Researcher: The target is an SCP2 domain-containing protein from Pancrustacea: MLLVSVTILQLKNIESKVFAKIEGFLSEELVEKTRAVYAFDVTGDESGKWYLDLKNGSGACGRGDPPVAADATFSMNSSNFFKMFSGSLKPTTAFMTGKMKLSGDMGKAMKLEKLMGKLKSKL

The starting design is an 87-residue minibinder: SEFERLMEELLDAMKRGEPPQVIGSIVERLEPFMSPRVFDRVMRLAAKVVFGEEAEEVDEEIFSDEDEEDDEIIAYLIRKLREMAAQ

This is the structural model for those sequences.
């Protein structure tokens, strides 16, 4: 059970891999530059909610709703989520083409694009 | 030309206040006619029109020594957008 459960979760949860990578980039410097809390509502085959807190402490991310109110919320399907974090789909483009719904602070949402550029260069 | 037609279509959609998806699809059809850098800037400009100027502090870095075709497209759009705002 244990080995099978771990294998299945890791192979099927691309979102967990993305957020594990993001966790490795968290720092007080990134928090100071961003000052935003983000929520991600991913739909489709691997639906799930995730958060990225770049406003408090040295940052945090994880599954579920953020512990504080989000400054911007992104809604998209799993495929577009992966494209955005892999760098093949920019958040601004995803919003303008209807692949992502955005609510909240647009200026803070656009700061996420810079962060994703850094993730692309490390992936 | 197809480029000129699409550019006019883009400006008309912006003037009419079309939804983001309509404007964004037109910009996507323009992608083959511009560099990736210009495409990103055009898409960002379109988003600013849709949101009314939420993003500020331009931090695109244009450390390119050539500013020929890329600058002309961006300059044209900026000029047209300012003309629309003055009406």
């Amino acid at each position: 059970m244990l080995l099978v459960s771990v294998t299945i979760l890791q192979l099927k949860n691309i979102e967990s891999k993305v957020f594990a990578k993001i966790e490795g980039f968290l720092s007080e410097e990134l928090v100071e530059k961003t000052r935003a809390v983000y929520a991600f509502d991913v739909t489709g085959d691997e639906s799930g909610k995730w958060y990225l807190d770049l406003k408090n402490g040295s940052g945090a991310c994880g599954r579920g709703d953020p512990p504080v109110a989000a400054d911007a919320t992104f809604s998209m399907n799993s495929s577009n989520f992966f494209k955005m974090f892999s760098g093949s789909l920019k958040p601004t483009t995803a919003f303008m083409t209807g692949k992502m719904k955005l609510s909240g602070d647009m200026g803070k949402a656009m700061k996420l694009e810079k962060l994703m550029g850094k993730l692309k260069s490390k992936l | 030309s197809e480029f000129e037609r699409l550019m006019e279509e883009l400006l008309d959609a912006m003037k009419r206040g079309e939804p983001p998806q309509v404007i964004g699809s037109i910009v996507e059809r323009l992608e083959p006619f511009m560099s990736p850098r210009v495409f990103d800037r055009v898409m960002r400009l379109a988003a600013k029109v849709v949101f009314g100027e939420e993003a500020e502090e331009v931090d695109e870095e244009i450390f390119s020594d050539e500013d020929e075709e890329d600058d002309e497209i961006i300059a044209y759009l900026i000029r047209k957008l300012r003309e629309m705002a003055a009406q």

How does it sit?

Modeller: Every structure and binding effect here is computed, and none is measured. From binder helix 2, P20 rests on target F95 and M96, I23 on M96, and E28 on T97. From helix 3, D40 meets target K90, M43 covers T92, T93 and M96, A47 and V50 touch M96, and F51 lies against F95 and M106. Binder R44 forms a salt bridge with target E113.

Researcher: What does the first round, D40→R with V50→L, do?

Modeller: The calculation disfavors it. Binder D40 and V50 contact target K90 and M96, but the variant has no reliable placement. Charge repulsion or crowding could contribute.

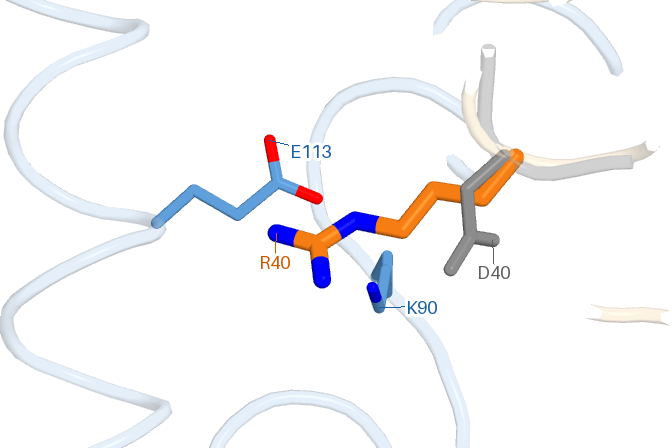
D40→R near target K90 and E113, overlaid on the earlier pose, with the old side chain gray, the new one orange and target residues blue. These views use one predicted model apiece and draw its polar contacts as dashes; the discussion ignores those that don't recur across predictions.

Researcher: What about Q21→F, A46→V, A47→S and D59→T?

Modeller: They rank lower, with an uncertain pose. Binder Q21 skims target F95 through G98, A46 grazes M96, A47 rests on it, and D59 has no lasting contact. Serine may suit that greasy methionine poorly, but no mutation is isolated.

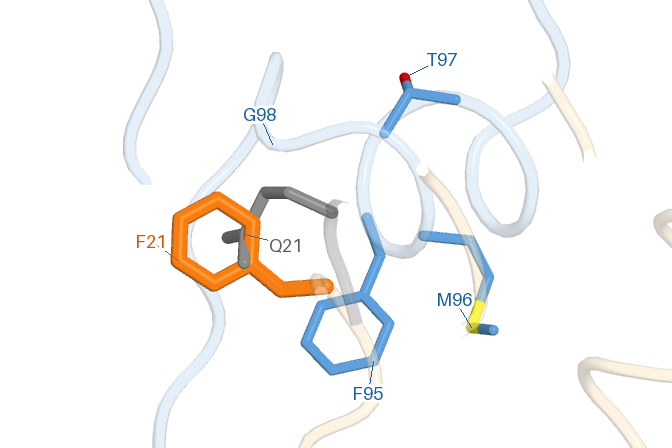
Q21→F with target F95, M96, T97 and G98.

Researcher: And G24→V with D59→N?

Modeller: Predicted affinity is lower, and the binder cannot be placed with confidence. Its G24 just brushes target M96, so a branched side chain may not fit there, though D59→N could also matter.

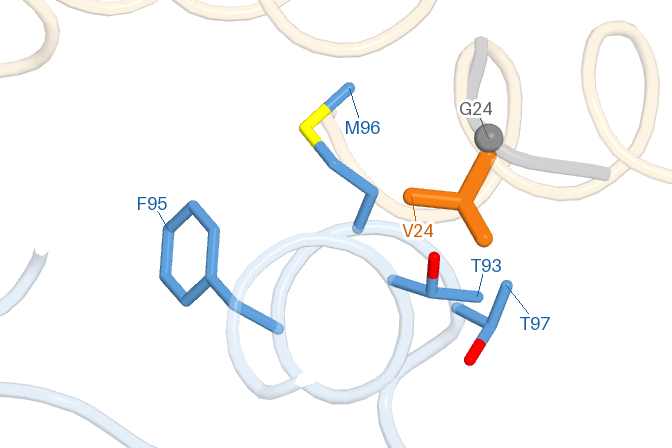
G24→V overlaid on the earlier pose, with target T93, F95, M96 and T97.

Researcher: What does D40→R do alone?

Modeller: It is predicted to be deleterious, leaving no dependable pose. Aspartate's negative charge complements target K90, whereas arginine plausibly repels it.

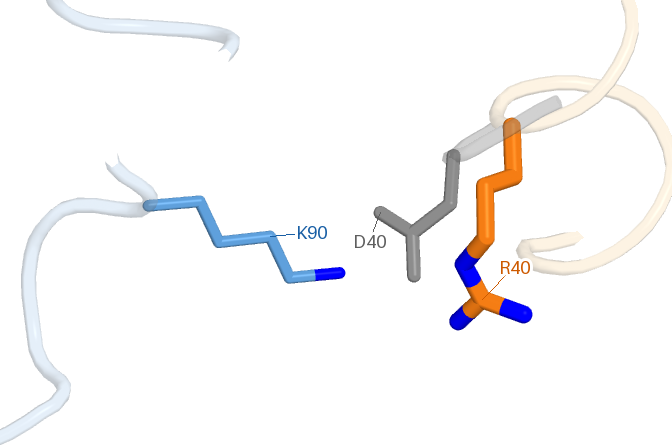
D40→R beside target K90.

Researcher: How does A46→W fare?

Modeller: It is a predicted loss. The alanine only grazes target M96, and with tryptophan the pose becomes uncertain. The large ring may lack room in helix 3.

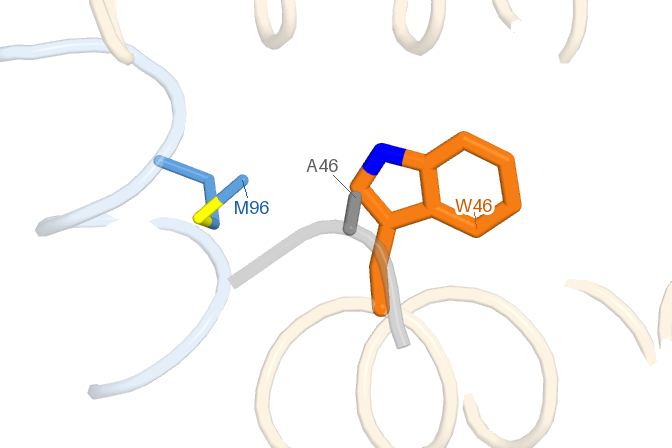
A46→W beside target M96.

Researcher: And F51→L?

Modeller: That is predicted to be neutral. Leucine keeps the contacts with target F95 and M106, so the ring seems dispensable. Binder A47, K48 and E53 also reach target T92, M110 and the G107 backbone respectively, to no net benefit. The starting design stays.

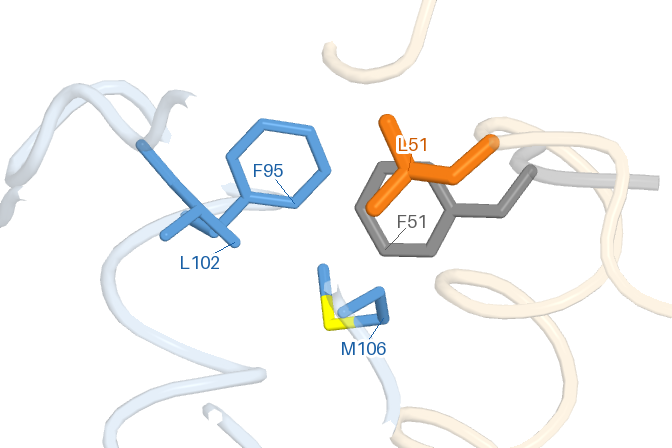
F51→L with target F95, L102 and M106.

Researcher: What happens with R44→E?

Modeller: It ranks about the same and is not kept. The salt bridge to target E113 gives way to neighboring negative charges, which suggests the bridge contributes little.

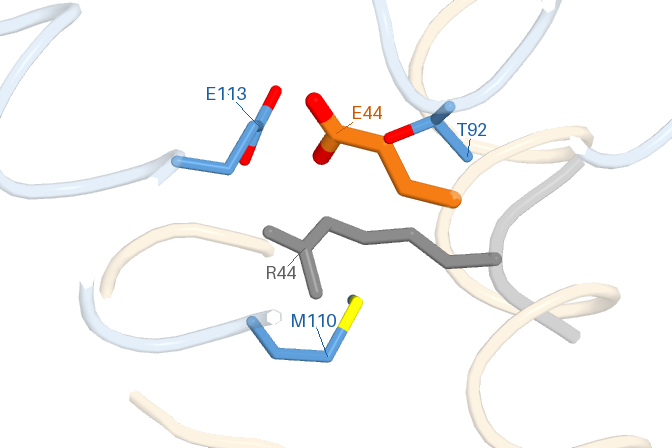
R44→E with target T92, M110 and E113.

Researcher: How about E28→K, M43→Q, A47→G and F51→R?

Modeller: The set ranks lower, and its placement is unresolved. The original residues touch target T92, T93, F95, M96, T97 and M106. Losing nonpolar surface there probably hurts, and glycine can loosen a helix, but these effects cannot be separated.

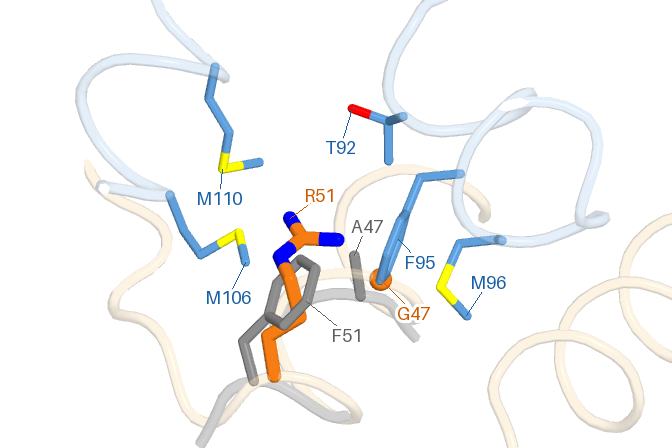
F51→R and A47→G overlaid on the earlier pose, with target T92, F95, M96, M106 and M110.

Researcher: What does A47→F do?

Modeller: The calculation favors it. Alanine reaches only target M96, while phenylalanine contacts T92, F95, M96, L102, M106 and M110. The ring apparently fills a hydrophobic hollow that a methyl group leaves mostly empty. This becomes the best design so far.

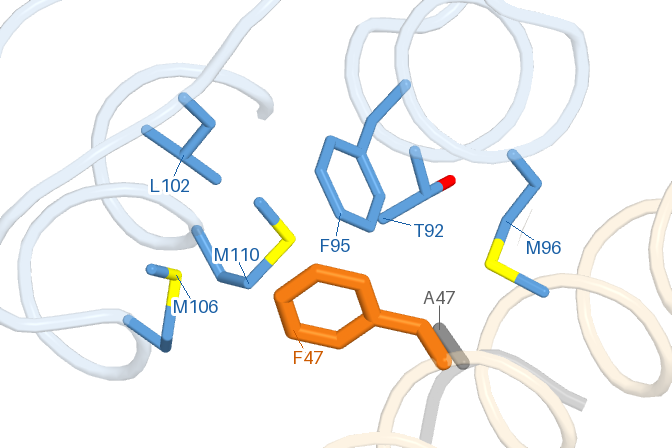
A47→F among target T92, F95, M96, L102, M106 and M110.

Researcher: On that design, what about I23→K?

Modeller: Predicted affinity is far lower. Binder I23 lies against target M96, and lysine yields no trustworthy pose. Burying a charge against methionine is a likely cost.

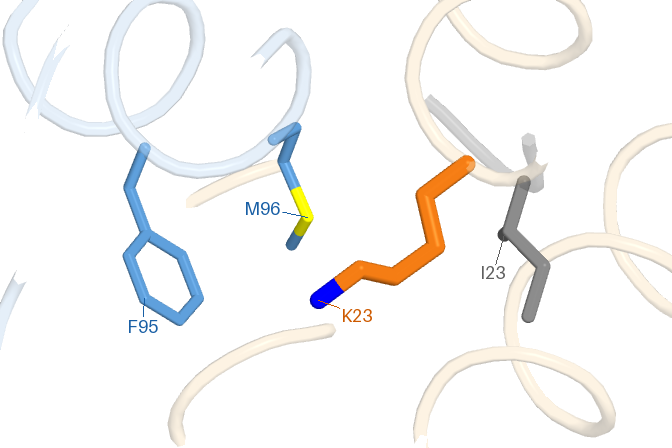
I23→K near target F95 and M96.

Researcher: And M43→R with E60→D?

Modeller: That is a large predicted loss, with no settled pose. Binder M43 covers target T93 and M96, while E60 makes no steady contact. Arginine at the nonpolar patch is the likelier cause, though it is not isolated.

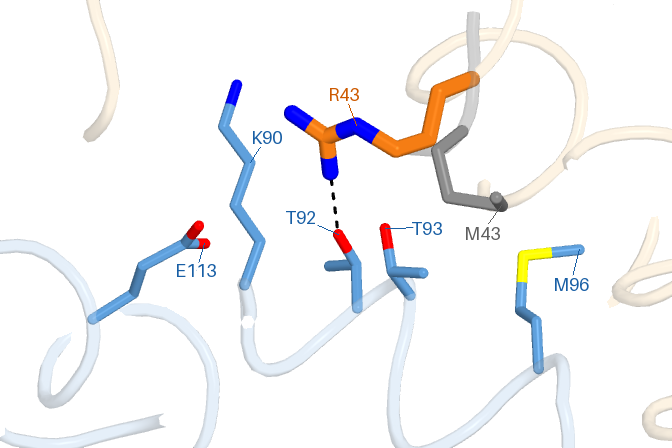
M43→R with target K90, T92, T93, M96 and E113.

Researcher: How does M43→V compare?

Modeller: It ranks below the best design so far, and its pose is doubtful. Valine is nonpolar but short and less suited to helices, so covering target T93 and M96 may take methionine's reach and flexibility.

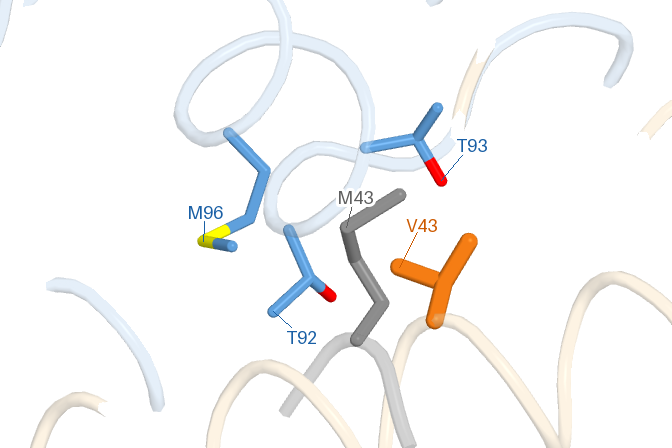
M43→V with target T92, T93 and M96.

Researcher: What comes of P20→A and E53→Y?

Modeller: They bring a predicted gain, and both carry forward. Alanine keeps proline's contacts with target F95 and M96. In a binder loop, E53 has no stable contact, but tyrosine lies on target M106 and hydrogen bonds to the G107 backbone. Those additions may explain the pair's gain.

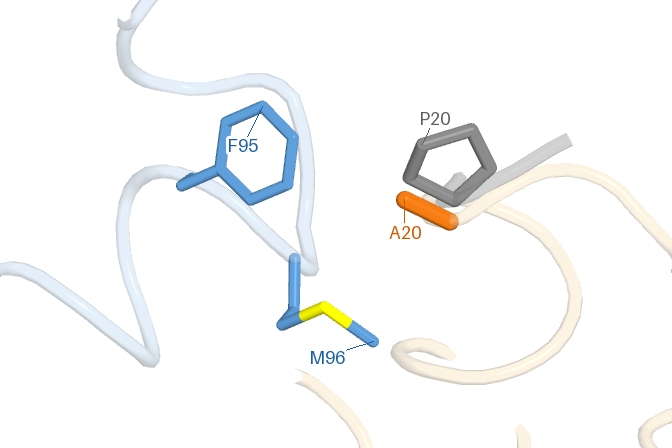
P20→A beside target F95 and M96.

Researcher: Then what about Y53→P?

Modeller: It is disfavored. Proline loses the contacts with target M106 and G107, and binder A20, M43 and F47 slip off target F95, T92 and L102 respectively. Tyrosine seems to help seat the binder, although proline may also distort the loop.

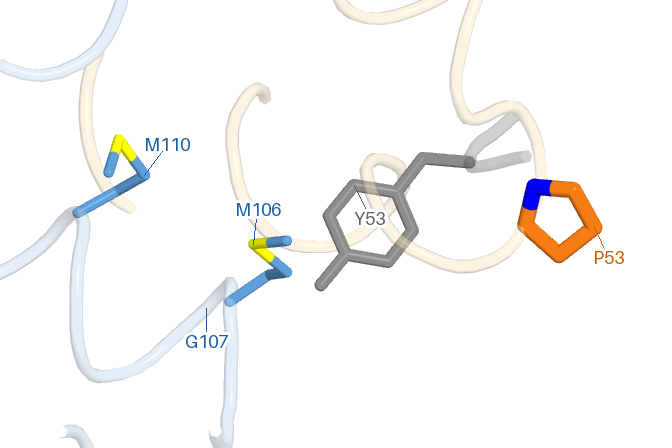
Y53→P with target M106, G107 and M110.

Researcher: And V27→I with E54→T?

Modeller: Predicted affinity is essentially unchanged, and neither is kept. Neither position steadily touches the target before or after, and binder M43 loses target T92 at no evident cost.

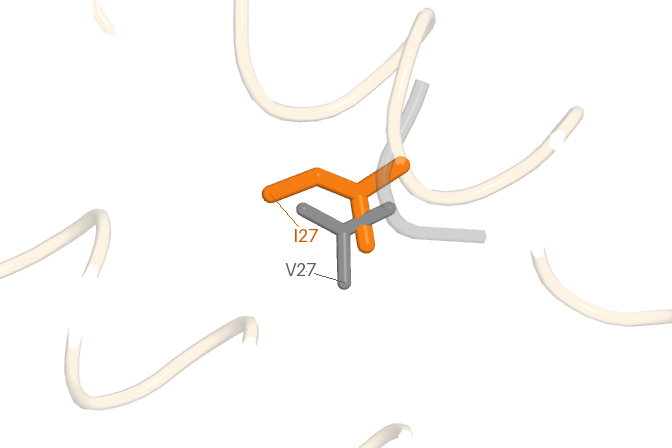
V27→I, with no target residue near enough to draw.

Researcher: What do R44→K, K48→M, F51→N and E68→V do together?

Modeller: They rank far higher, making this the best design so far. Binder R44 by now contacts target T92, M110 and E113, and lysine retains only M110. M48 stays on M110, plausibly a better nonpolar partner than K48. N51 keeps target M106 but loses F95, and position 68 stays off the target. Elsewhere, binder M43 loses T92, while E61 in helix 4 gains contact with M110 and a salt bridge to target K114. That added grip may help, but the credit belongs to the whole set.

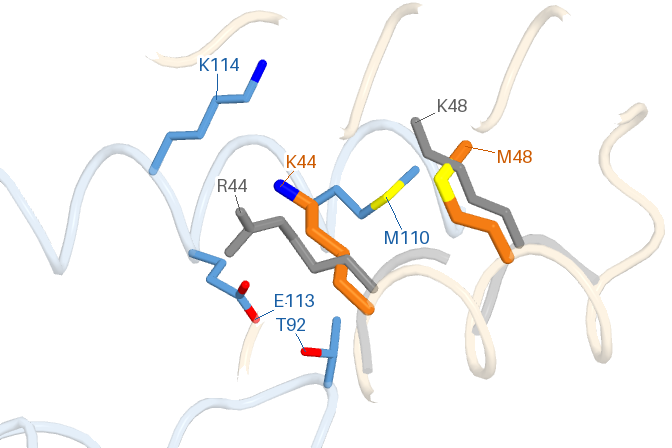
R44→K and K48→M with target T92, M110, E113 and K114.

Researcher: What about L11→I, A20→P, D40→R and A46→V?

Modeller: The calculation strongly disfavors them. Position 11 stays off the target, and the others keep their contacts. Binder F47 loses target L102, although Q21 and Y53 gain hydrogen bonds to the backbone of target F95 and M106, and K44 pairs with E113. These shifts do not clearly explain so large a drop. D40→R is a suspect, being disfavored alone earlier.

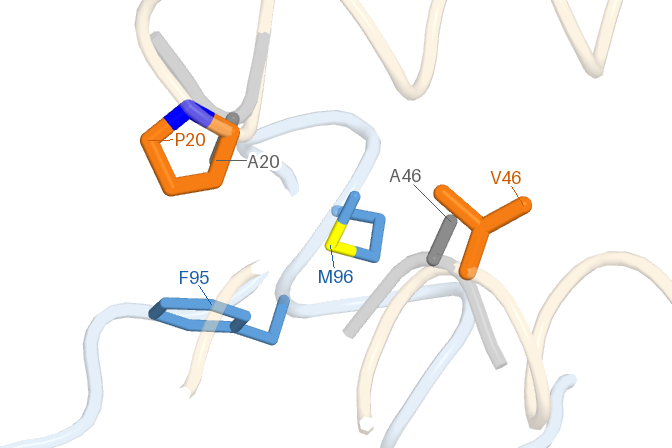
A20→P and A46→V near target F95 and M96.

Researcher: And D40→Y, F47→R, M48→I and E61→F?

Modeller: They are predicted to be strongly deleterious, with no credible pose. They replace the binder's partners for target K90, the hydrophobic hollow, M110 and K114 at once. A charge in place of the F47 ring is probably costly, but its share is unknown.

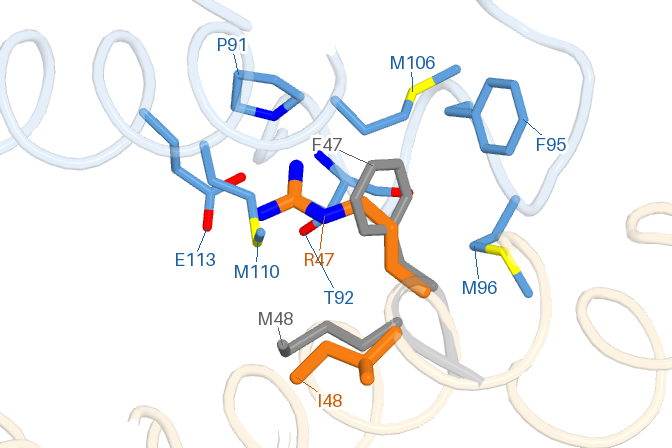
F47→R and M48→I overlaid on the earlier pose, with target P91, T92, F95, M96, M106, M110 and E113.

Researcher: Which design is best overall?

Modeller: The one carrying P20→A, R44→K, A47→F, K48→M, F51→N, E53→Y and E68→V. It ranks far above the start, with a confidently predicted interface: SEFERLMEELLDAMKRGEPAQVIGSIVERLEPFMSPRVFDRVMKLAFMVVNGYEAEEVDEEIFSDEDVEDDEIIAYLIRKLREMAAQ

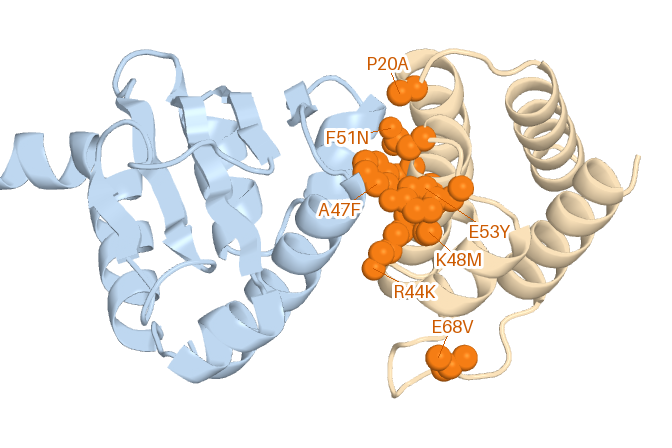
The final complex, with the target pale blue, the binder pale orange and side chains that differ from the start as orange spheres.

Researcher: What does this target want from a binder?

Modeller: The predictions favor nonpolar coverage of target F95, M96, L102, M106 and M110. On the binder, that means phenylalanine at 47, a hydrophobic residue at 23 and a long, flexible one at 43, with A20, M48 and V50 alongside. Tyrosine at 53 adds packing and a backbone hydrogen bond. At the edges, acidic D40 and E61 suit target K90 and K114, though E61's contribution is never isolated. Positions 44 and 51 are more tolerant, and a salt bridge to target E113 appears optional.

The predictions argue against lysine at 23, arginine at 40, valine at 43, tryptophan at 46 and proline at 53. Arginine at 43 or 47 also looks unfavorable, on evidence from combined mutations only.